Side-chain substitutions in a nanobody directed at a bacterial NTF2 fold immunity protein

The target, a bacterial NTF2 fold immunity protein domain-containing protein: MSVENAKLVLENFINQMKDWEKKWGNILEKNPDLIFNEEGMESRLNELVMIQNEYLSDKALSLKQDRRITLTFGIPPEYEQVISKENIINERKIEFYTKNNEGKESRFYTLIYENNNWKIDIMKIDSLDWKSSRQVF

The starting nanobody: QVQLQESGGGLVQAGGSLRLSCAASGTSISNLIMGWYRQAPGKERELVAGIDDRGYAFYADSVKSRFTISRDNAKNTVYLQMNSLKPEDTAVYYCAAVDLLVPPKLYWGQGTQVTVSS

Modelled complex:
């Protein structure tokens, strides 16, 4: 499957995550009591899980890492980023870097071709200009 | 099981300062959104401050600029620094935590009394 298809999948994920962050950041900023309201936070979590189920690989979905379910309020949004660099590993695996609004490449994604679709398998966050990184999923 | 224990309350003169602590056990606070509520006699419990896992904080308008919430994950503790205290800040202060499990789980401390005299 084409690099253009993998890039589109990642762009769609990033945009949905950004929109989710902006929606809930605005809601929580206006009514922060929702943070400590199980019903309010359940809706936020359910929407996140729906995005993750659509875009993440089976391996990424099976991980029980604390950071797969973000706890941040989304203020400012972390997913306000654009793809800056791509690296084709093979026909079933592509790597992408994304940069933030300040022009820094701050995130790294691995996409794999799985179950007839491109899926996001790994996301890492930059530390020390990629001398180290933290895997989120 | 998660437990939250507040400390640092007491009697203080108006204009004074106190620092409340909330020690957590049974889980790491690095996995929690943390906050402080307060309840004055005859009033509903109200949000004072909250802090996410990265340290982004928010405050009720009535305490903004006077109170500071912070977290120390190494000590598994959240703090509320309360400066320029007013008699209307008199209340029982409760530590709160949200674990974003499915379904989300809410935890409360037992409370600590803060009394501000004029």
């Amino acid at each position: 499957m084409s690099v253009e298809n993998a890039k589109l999948v990642l762009e769609n994920f990033i945009n949905q995550m950004k929109d989710w962050e902006k929606k809930w950041g605005n809601i929580l900023e206006k009514n922060p009591d929702l943070i400590f309201n199980e019903e309010g936070m359940e809706s936020r979590l359910n929407e996140l899980v729906m995005i993750q189920n659509e875009y993440l690989s089976d391996k990424a979905l099976s991980l029980k890492q604390d950071r797969r379910i973000t706890l941040t309020f989304g203020i400012p949004p972390e997913y306000e980023q654009v793809i800056s660099k791509e690296n084709i590993i093979n026909e079933r695996k592509i790597e992408f870097y994304t940069k933030n609004n300040e022009g820094k490449e701050s995130r790294f994604y691995t996409l794999i071709y799985e179950n007839n679709n491109w899926k996001i398998d790994i996301m890492k966050i930059d530390s020390l200009d990629w001398k180290s990184s933290r895997q989120v999923f | 099981q998660v437990q939250l224990q507040e400390s640092g309350g007491g009697l203080v003169q108006a204009g004074g300062s106190l620092r409340l602590s909330c020690a957590a056990s049974g889980t790491s606070i690095s996995n929690l959104i943390m906050g402080w509520y307060r309840q004055a006699p005859g009033k509903e419990r109200e949000l004072v401050a909250g802090i996410d896992d990265r340290g982004y904080a928010f405050y009720a308008d009535s305490v903004k600029s006077r109170f500071t919430i912070s977290r120390d994950n190494a000590k598994n503790t959240v703090y509320l620094q309360m400066n320029s205290l007013k008699p209307e800040d008199t209340a029982v202060y409760y530590c709160a935590a949200v674990d974003l499990l499915v379904p989300p789980k809410l935890y409360w401390g037992q409370g600590t009394q803060v009394t501000v005299s004029s």

Numbering runs sequentially along each chain and follows no antibody scheme. All structures and effects described here are predicted, and none rests on a binding measurement.

The site combines a helical surface of the target, including Pro32, Ile35, Phe36, Met41 and Leu45, with a loop running from Leu71 to Glu78. Target Phe36 is surrounded by binder Tyr37, Leu47, Ala96, Val98 and Leu106. The binder's CDR2 meets the loop, while its Ile33 and Phe58 span both regions. Each variant is built on, and compared with, the best design so far, called the template.

The variant L32I/Y56W/V102A/P104S scores below the starting template. Binder Trp56 lies against target Phe73 and Ile75, as the tyrosine did. In CDR3, however, Ala102 no longer reaches target Leu45, and Ser104 gives up the proline's packing against target Met41 and Glu42. Lost nonpolar contact is a plausible cause, although no substitution is isolated.

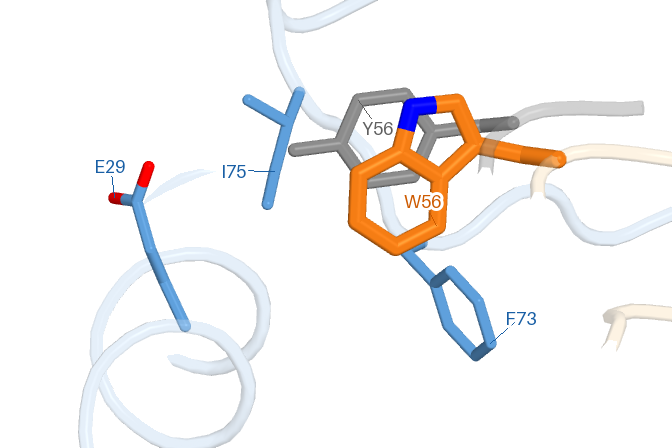
Y56W near target Glu29, Phe73 and Ile75, with the old side chain gray, the new one orange and target residues blue. Only one of the repeated predictions is pictured each time, with dashes for its possible hydrogen bonds; the description keeps to bonds found in a majority of the models.

Predicted affinity decreases with D52Y/D53Y/L101D/L106I. In CDR2, Asp52 forms hydrogen bonds to target Thr72 and the Phe73 backbone, whereas Tyr52 rests on target Ile35. Tyr53 bonds to the target backbone at Thr70 and Leu71 instead of Thr72, and binder Tyr56 and Phe58 leave target Phe73, suggesting that the new rings displace CDR2. Ile106 also lacks the leucine's backbone hydrogen bond to target Glu38.

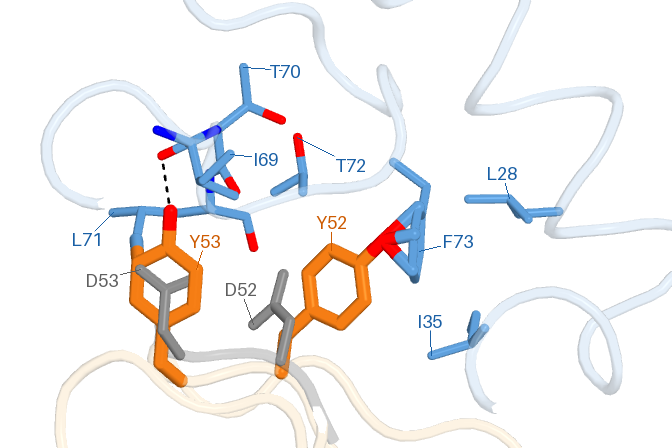
D52Y and D53Y beside target Ile35 and the stretch from Ile69 to Phe73.

L32R/D52E is inferior to the template by the score. Neither new side chain finds a stable partner. Glutamate keeps the charge at position 52 but loses the hydrogen bonds to the target loop, perhaps because it is too long for that geometry.

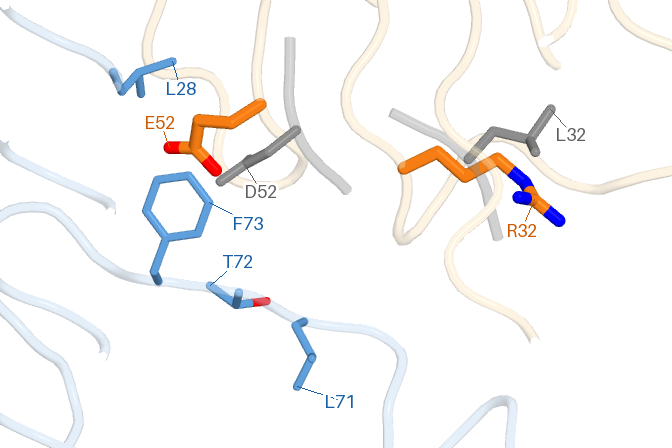
D52E and L32R with target Leu28, Leu71, Thr72 and Phe73.

For S30D/P103D, the predicted effect is negative. Both original residues only graze the target, and neither aspartate engages it. Nearby, binder Val102 loses target Leu45 and Pro104 loses target Glu42, so the rigid Pro103 may help to position its CDR3 neighbours.

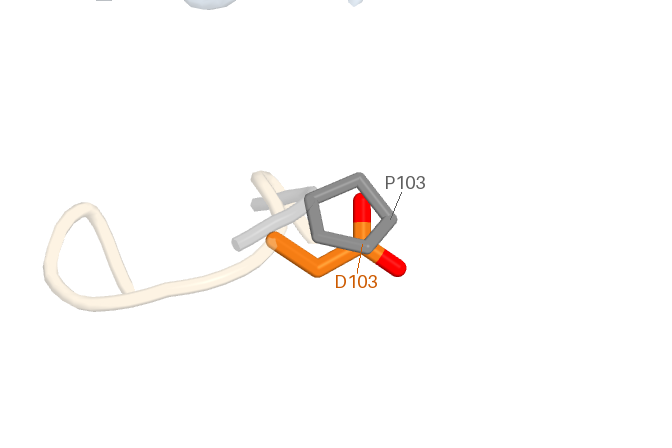
P103D, with the old binder laid onto the new pose and no target residue close enough to draw.

By the model, Y56V/L101Y is less likely to bind. Val56 retains target Ile75 but loses Phe73, which the larger tyrosine ring reached. In CDR3, Tyr101 gains contact with target Asp66 and Thr70, apparently too little to offset the thinner packing around CDR2.

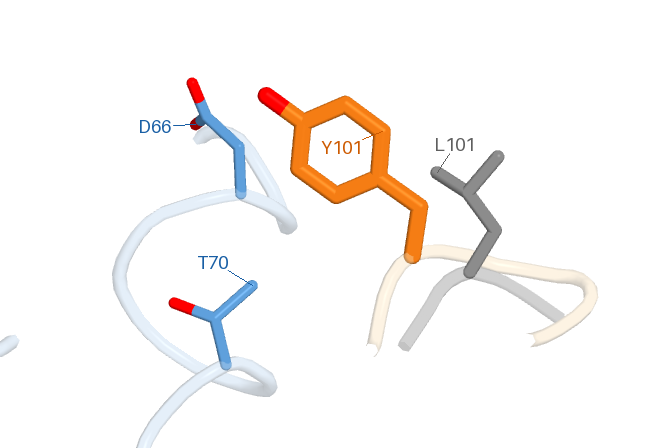
L101Y next to target Asp66 and Thr70.

I51T scores about level with the template, which is retained. Isoleucine and threonine alike only brush target Phe73, consistent with a CDR2 position that contributes little directly.

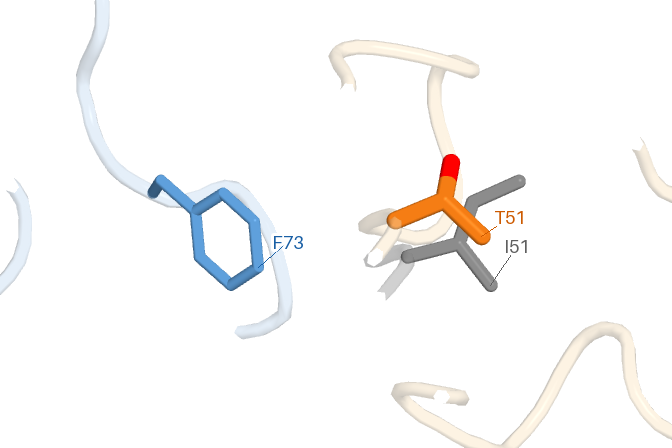
I51T beside target Phe73.

I33M/G35N/F58L/A97M scores far below the template. No reliable complex is predicted, so only the old contacts offer clues. Binder Ile33 and Phe58 both cover target Ile35 and Phe73, while the small Gly35 and Ala97 lie at the edge of target Phe36. Reshaping the first pair and enlarging the second could spoil the central fit.

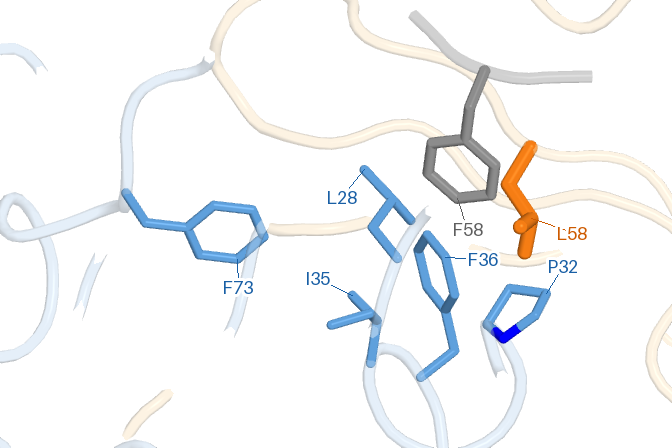
F58L among target Leu28, Pro32, Ile35, Phe36 and Phe73.

With M34K/F58D, predicted affinity decreases sharply, and the binder's placement is again uncertain. Asp58 puts a charge where a ring covered target Pro32, Ile35 and Phe73. Position 34 usually points into a nanobody's core, where lysine would be poorly accommodated. Either could be responsible.

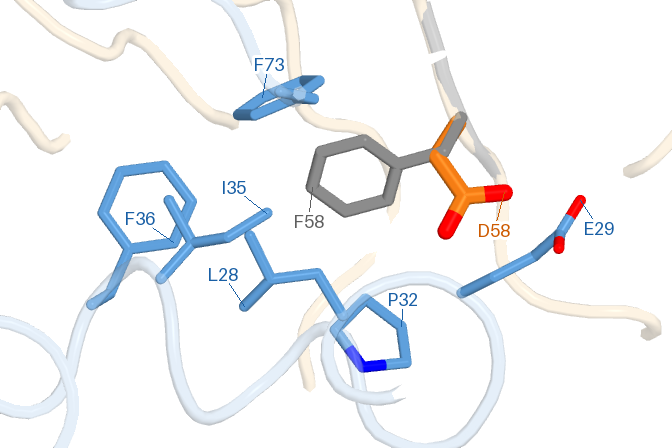
F58D, with the variant laid onto the earlier design's pose, near target Pro32, Ile35, Phe36 and Phe73.

The predicted effect of L32I/V98R is negative. Position 32 stays marginal. Arg98 keeps the valine's contact with target Phe36 and adds hydrogen bonds to the target backbone at Ile35 and Asn37, but binder Pro104 comes away from target Met41 and Glu42. The long, charged side chain may gain its bonds at the expense of CDR3 packing.

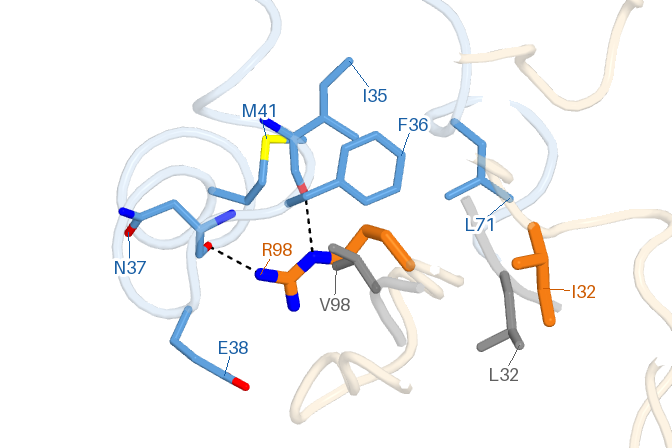
V98R and L32I with target Ile35, Phe36, Asn37, Met41 and Leu71.

I51M/D53W/F58Y/A96V scores below the template. Trp53 lies against target Leu71 and Thr72 without the aspartate's hydrogen bond, and Tyr58 loses target Ile35. Met51 and Val96 keep their predecessors' contacts, which makes positions 53 and 58 the likelier sources of the decline.

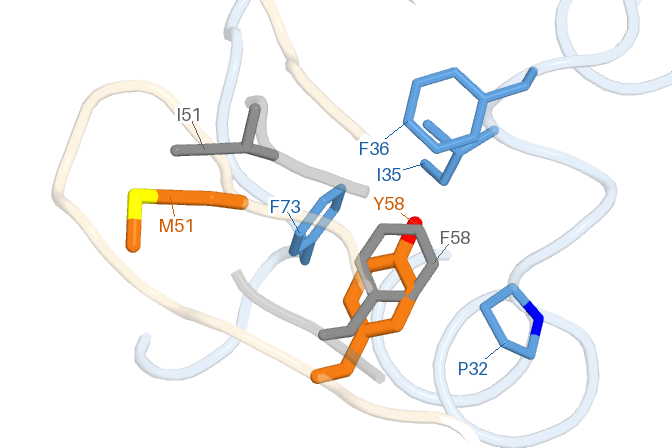
F58Y and I51M near target Pro32, Ile35, Phe36 and Phe73.

The model rates L32V/R54F/L100V/L106Q less likely to bind. Phe54 still touches target Glu78 but cannot form the arginine's salt bridge. Val100 shifts from target Met41 toward Leu45 and Ile69, and Gln106 trades packing against target Phe36 for a hydrogen bond to its backbone. Both the lost charge pair and the reduced cover of that ring may matter.

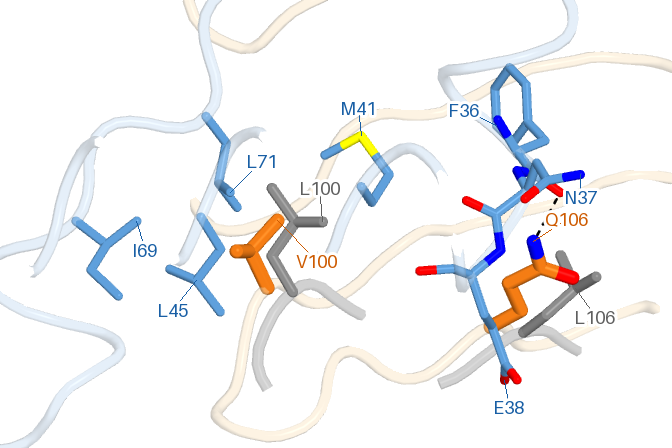
L100V and L106Q with target Phe36, Glu38, Met41, Leu45, Ile69 and Leu71.

A97L/L100F/K105R/L106M is greatly inferior by the score. Phe100 exchanges target Leu71 for Arg44, Met106 loses the backbone hydrogen bond to target Glu38, and Arg105 remains peripheral. Leu97 makes no lasting contact, so any harm it does probably arises within the binder.

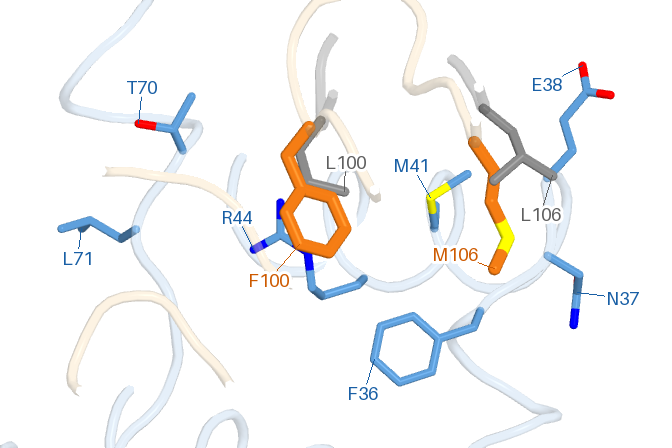
L100F and L106M with target Phe36, Glu38, Met41, Arg44 and Leu71.

A97F alone has a strongly negative predicted effect and leaves no dependable model of the complex. Ala97 scarcely meets target Phe36, so lost contact explains little. More likely, bulk at the base of CDR3 disturbs the flanking Ala96 and Val98, which both press on that ring. This reading also fits the variants carrying methionine or leucine here.

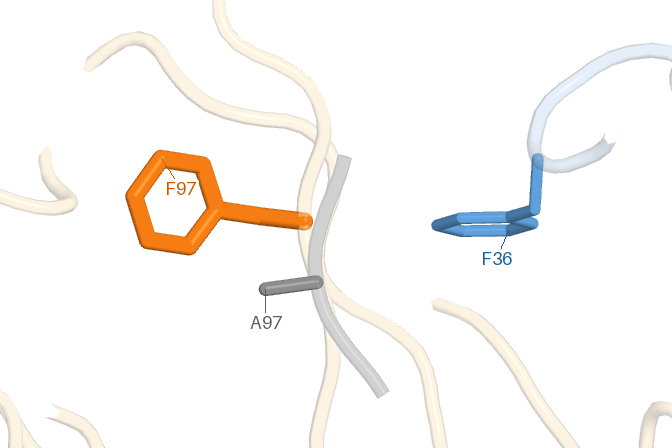
A97F beside target Phe36.

L101G scores above the template and replaces it. Neither leucine nor glycine does more than skim target Leu45. Elsewhere, binder Asp53, Tyr56 and Phe58 gain packing against target Thr72, Leu28 and Phe36, respectively, while some CDR2 contacts with target Leu71 and Phe73 disappear. Removing a little-used hydrophobic side chain may let the binder settle differently, but the local contacts do not explain the gain.

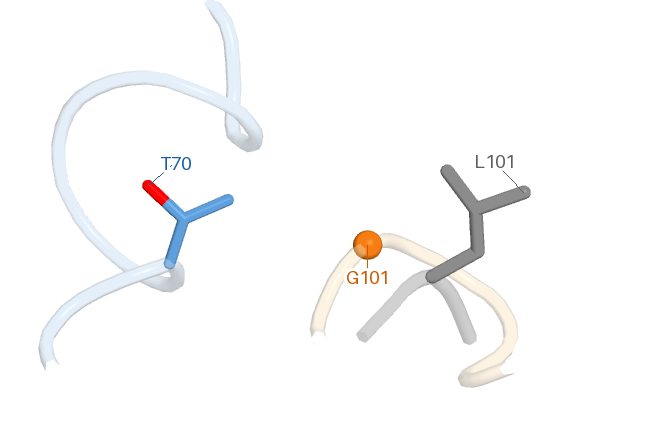
L101G near target Thr70.

Predicted affinity increases when N31Y/M34V/D52T/R54K is added, and all four substitutions are carried forward. In CDR1, Tyr31 reaches target Arg68, where asparagine had no partner. Lys54 preserves the salt bridge to target Glu78 and also lies along Thr72, Phe73 and Gly74 of the target loop. Asp52 has already lost its contacts in this template, so threonine probably sacrifices little, and Val34 stays marginal. The gains appear to outweigh some lost CDR3 contacts, though no single substitution can be credited.

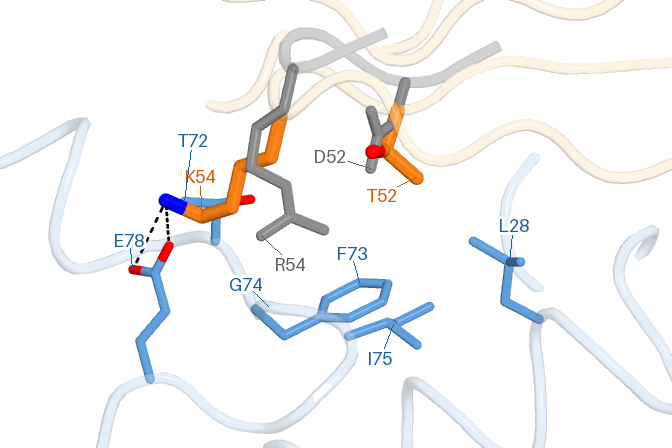
R54K and D52T with target Leu28, Thr72, Phe73, Gly74 and Glu78.

G101D/V102P is superior by the score and becomes the template. Asp101 sits against target Arg68, a complementary charge, while Pro102 keeps the valine's contact with target Leu45 and may stiffen CDR3. Binder Thr27 gains a hydrogen bond to the same arginine, and Leu100 recovers target Met41. Asp101 also occurs in an earlier, lower-scoring variant, so its value may depend on the accompanying residues.

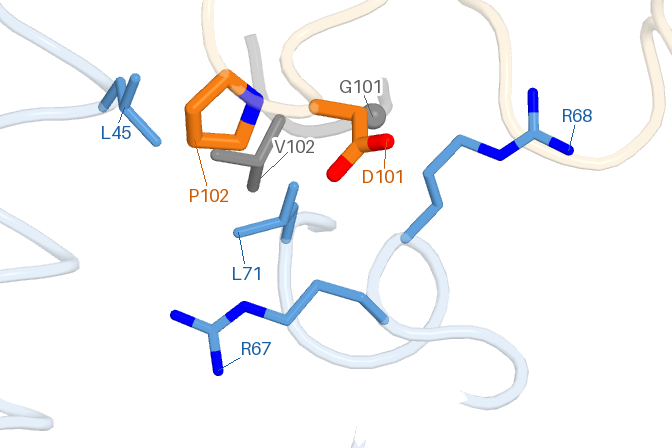
G101D and V102P with target Leu45, Arg67, Arg68 and Leu71.

D53L makes the design much less likely to bind, by the model. Leucine retains only a faint contact with target Thr72, binder Ile33 and Lys54 lose target Phe73, and Tyr31 loses target Ile69. A small polar residue seems to help seat CDR2 here, in keeping with the lower scores of the variants containing Tyr53 or Trp53.

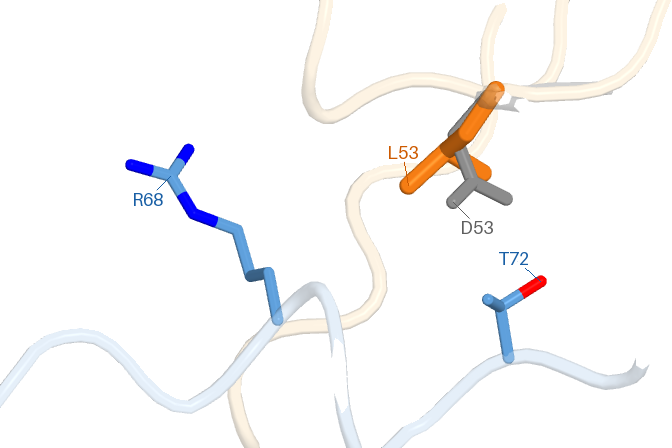
D53L near target Arg68 and Thr72.

The best design overall carries N31Y/M34V/D52T/R54K/L101D/V102P, scores far above the start and has a confidently predicted interface. Its sequence is: QVQLQESGGGLVQAGGSLRLSCAASGTSISYLIVGWYRQAPGKERELVAGITDKGYAFYADSVKSRFTISRDNAKNTVYLQMNSLKPEDTAVYYCAAVDLDPPPKLYWGQGTQVTVSS

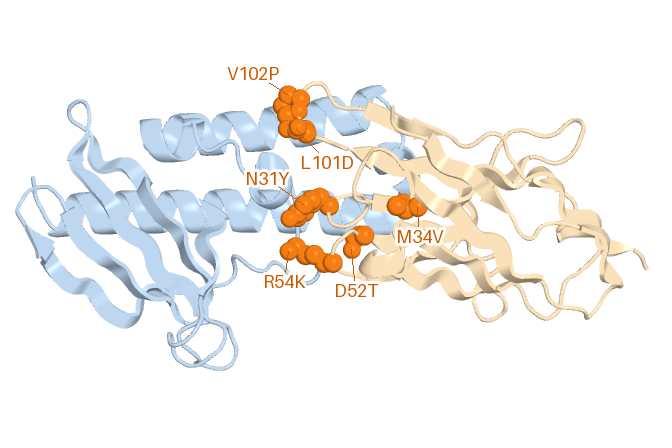
The final complex, with the target pale blue, the binder pale orange and side chains that differ from the start as orange spheres.

Against this target, the predictions favor a hydrophobic centre. Binder Ile33, Tyr37, Leu47, Phe58, Ala96, Val98 and Leu106 enclose target Phe36, while Leu100, Pro102 and Pro104 cover the patch formed by target Met41 and Leu45. In CDR2, they favor aspartate at 53 against target Thr72, a positive side chain at 54 for target Glu78, and tyrosine at 56 between target Leu28 and Ile75. Target Arg68 offers a further anchor, met by binder Thr27, Tyr31 and Asp101 and by a salt bridge from Asp99.

The clearest things to avoid, each supported by a single substitution, are bulk at binder position 97 and a hydrophobic replacement for Asp53. Combined substitutions argue more tentatively against replacing Phe58, placing a long charged residue at 98, or giving up nonpolar CDR3 packing, even in exchange for new hydrogen bonds.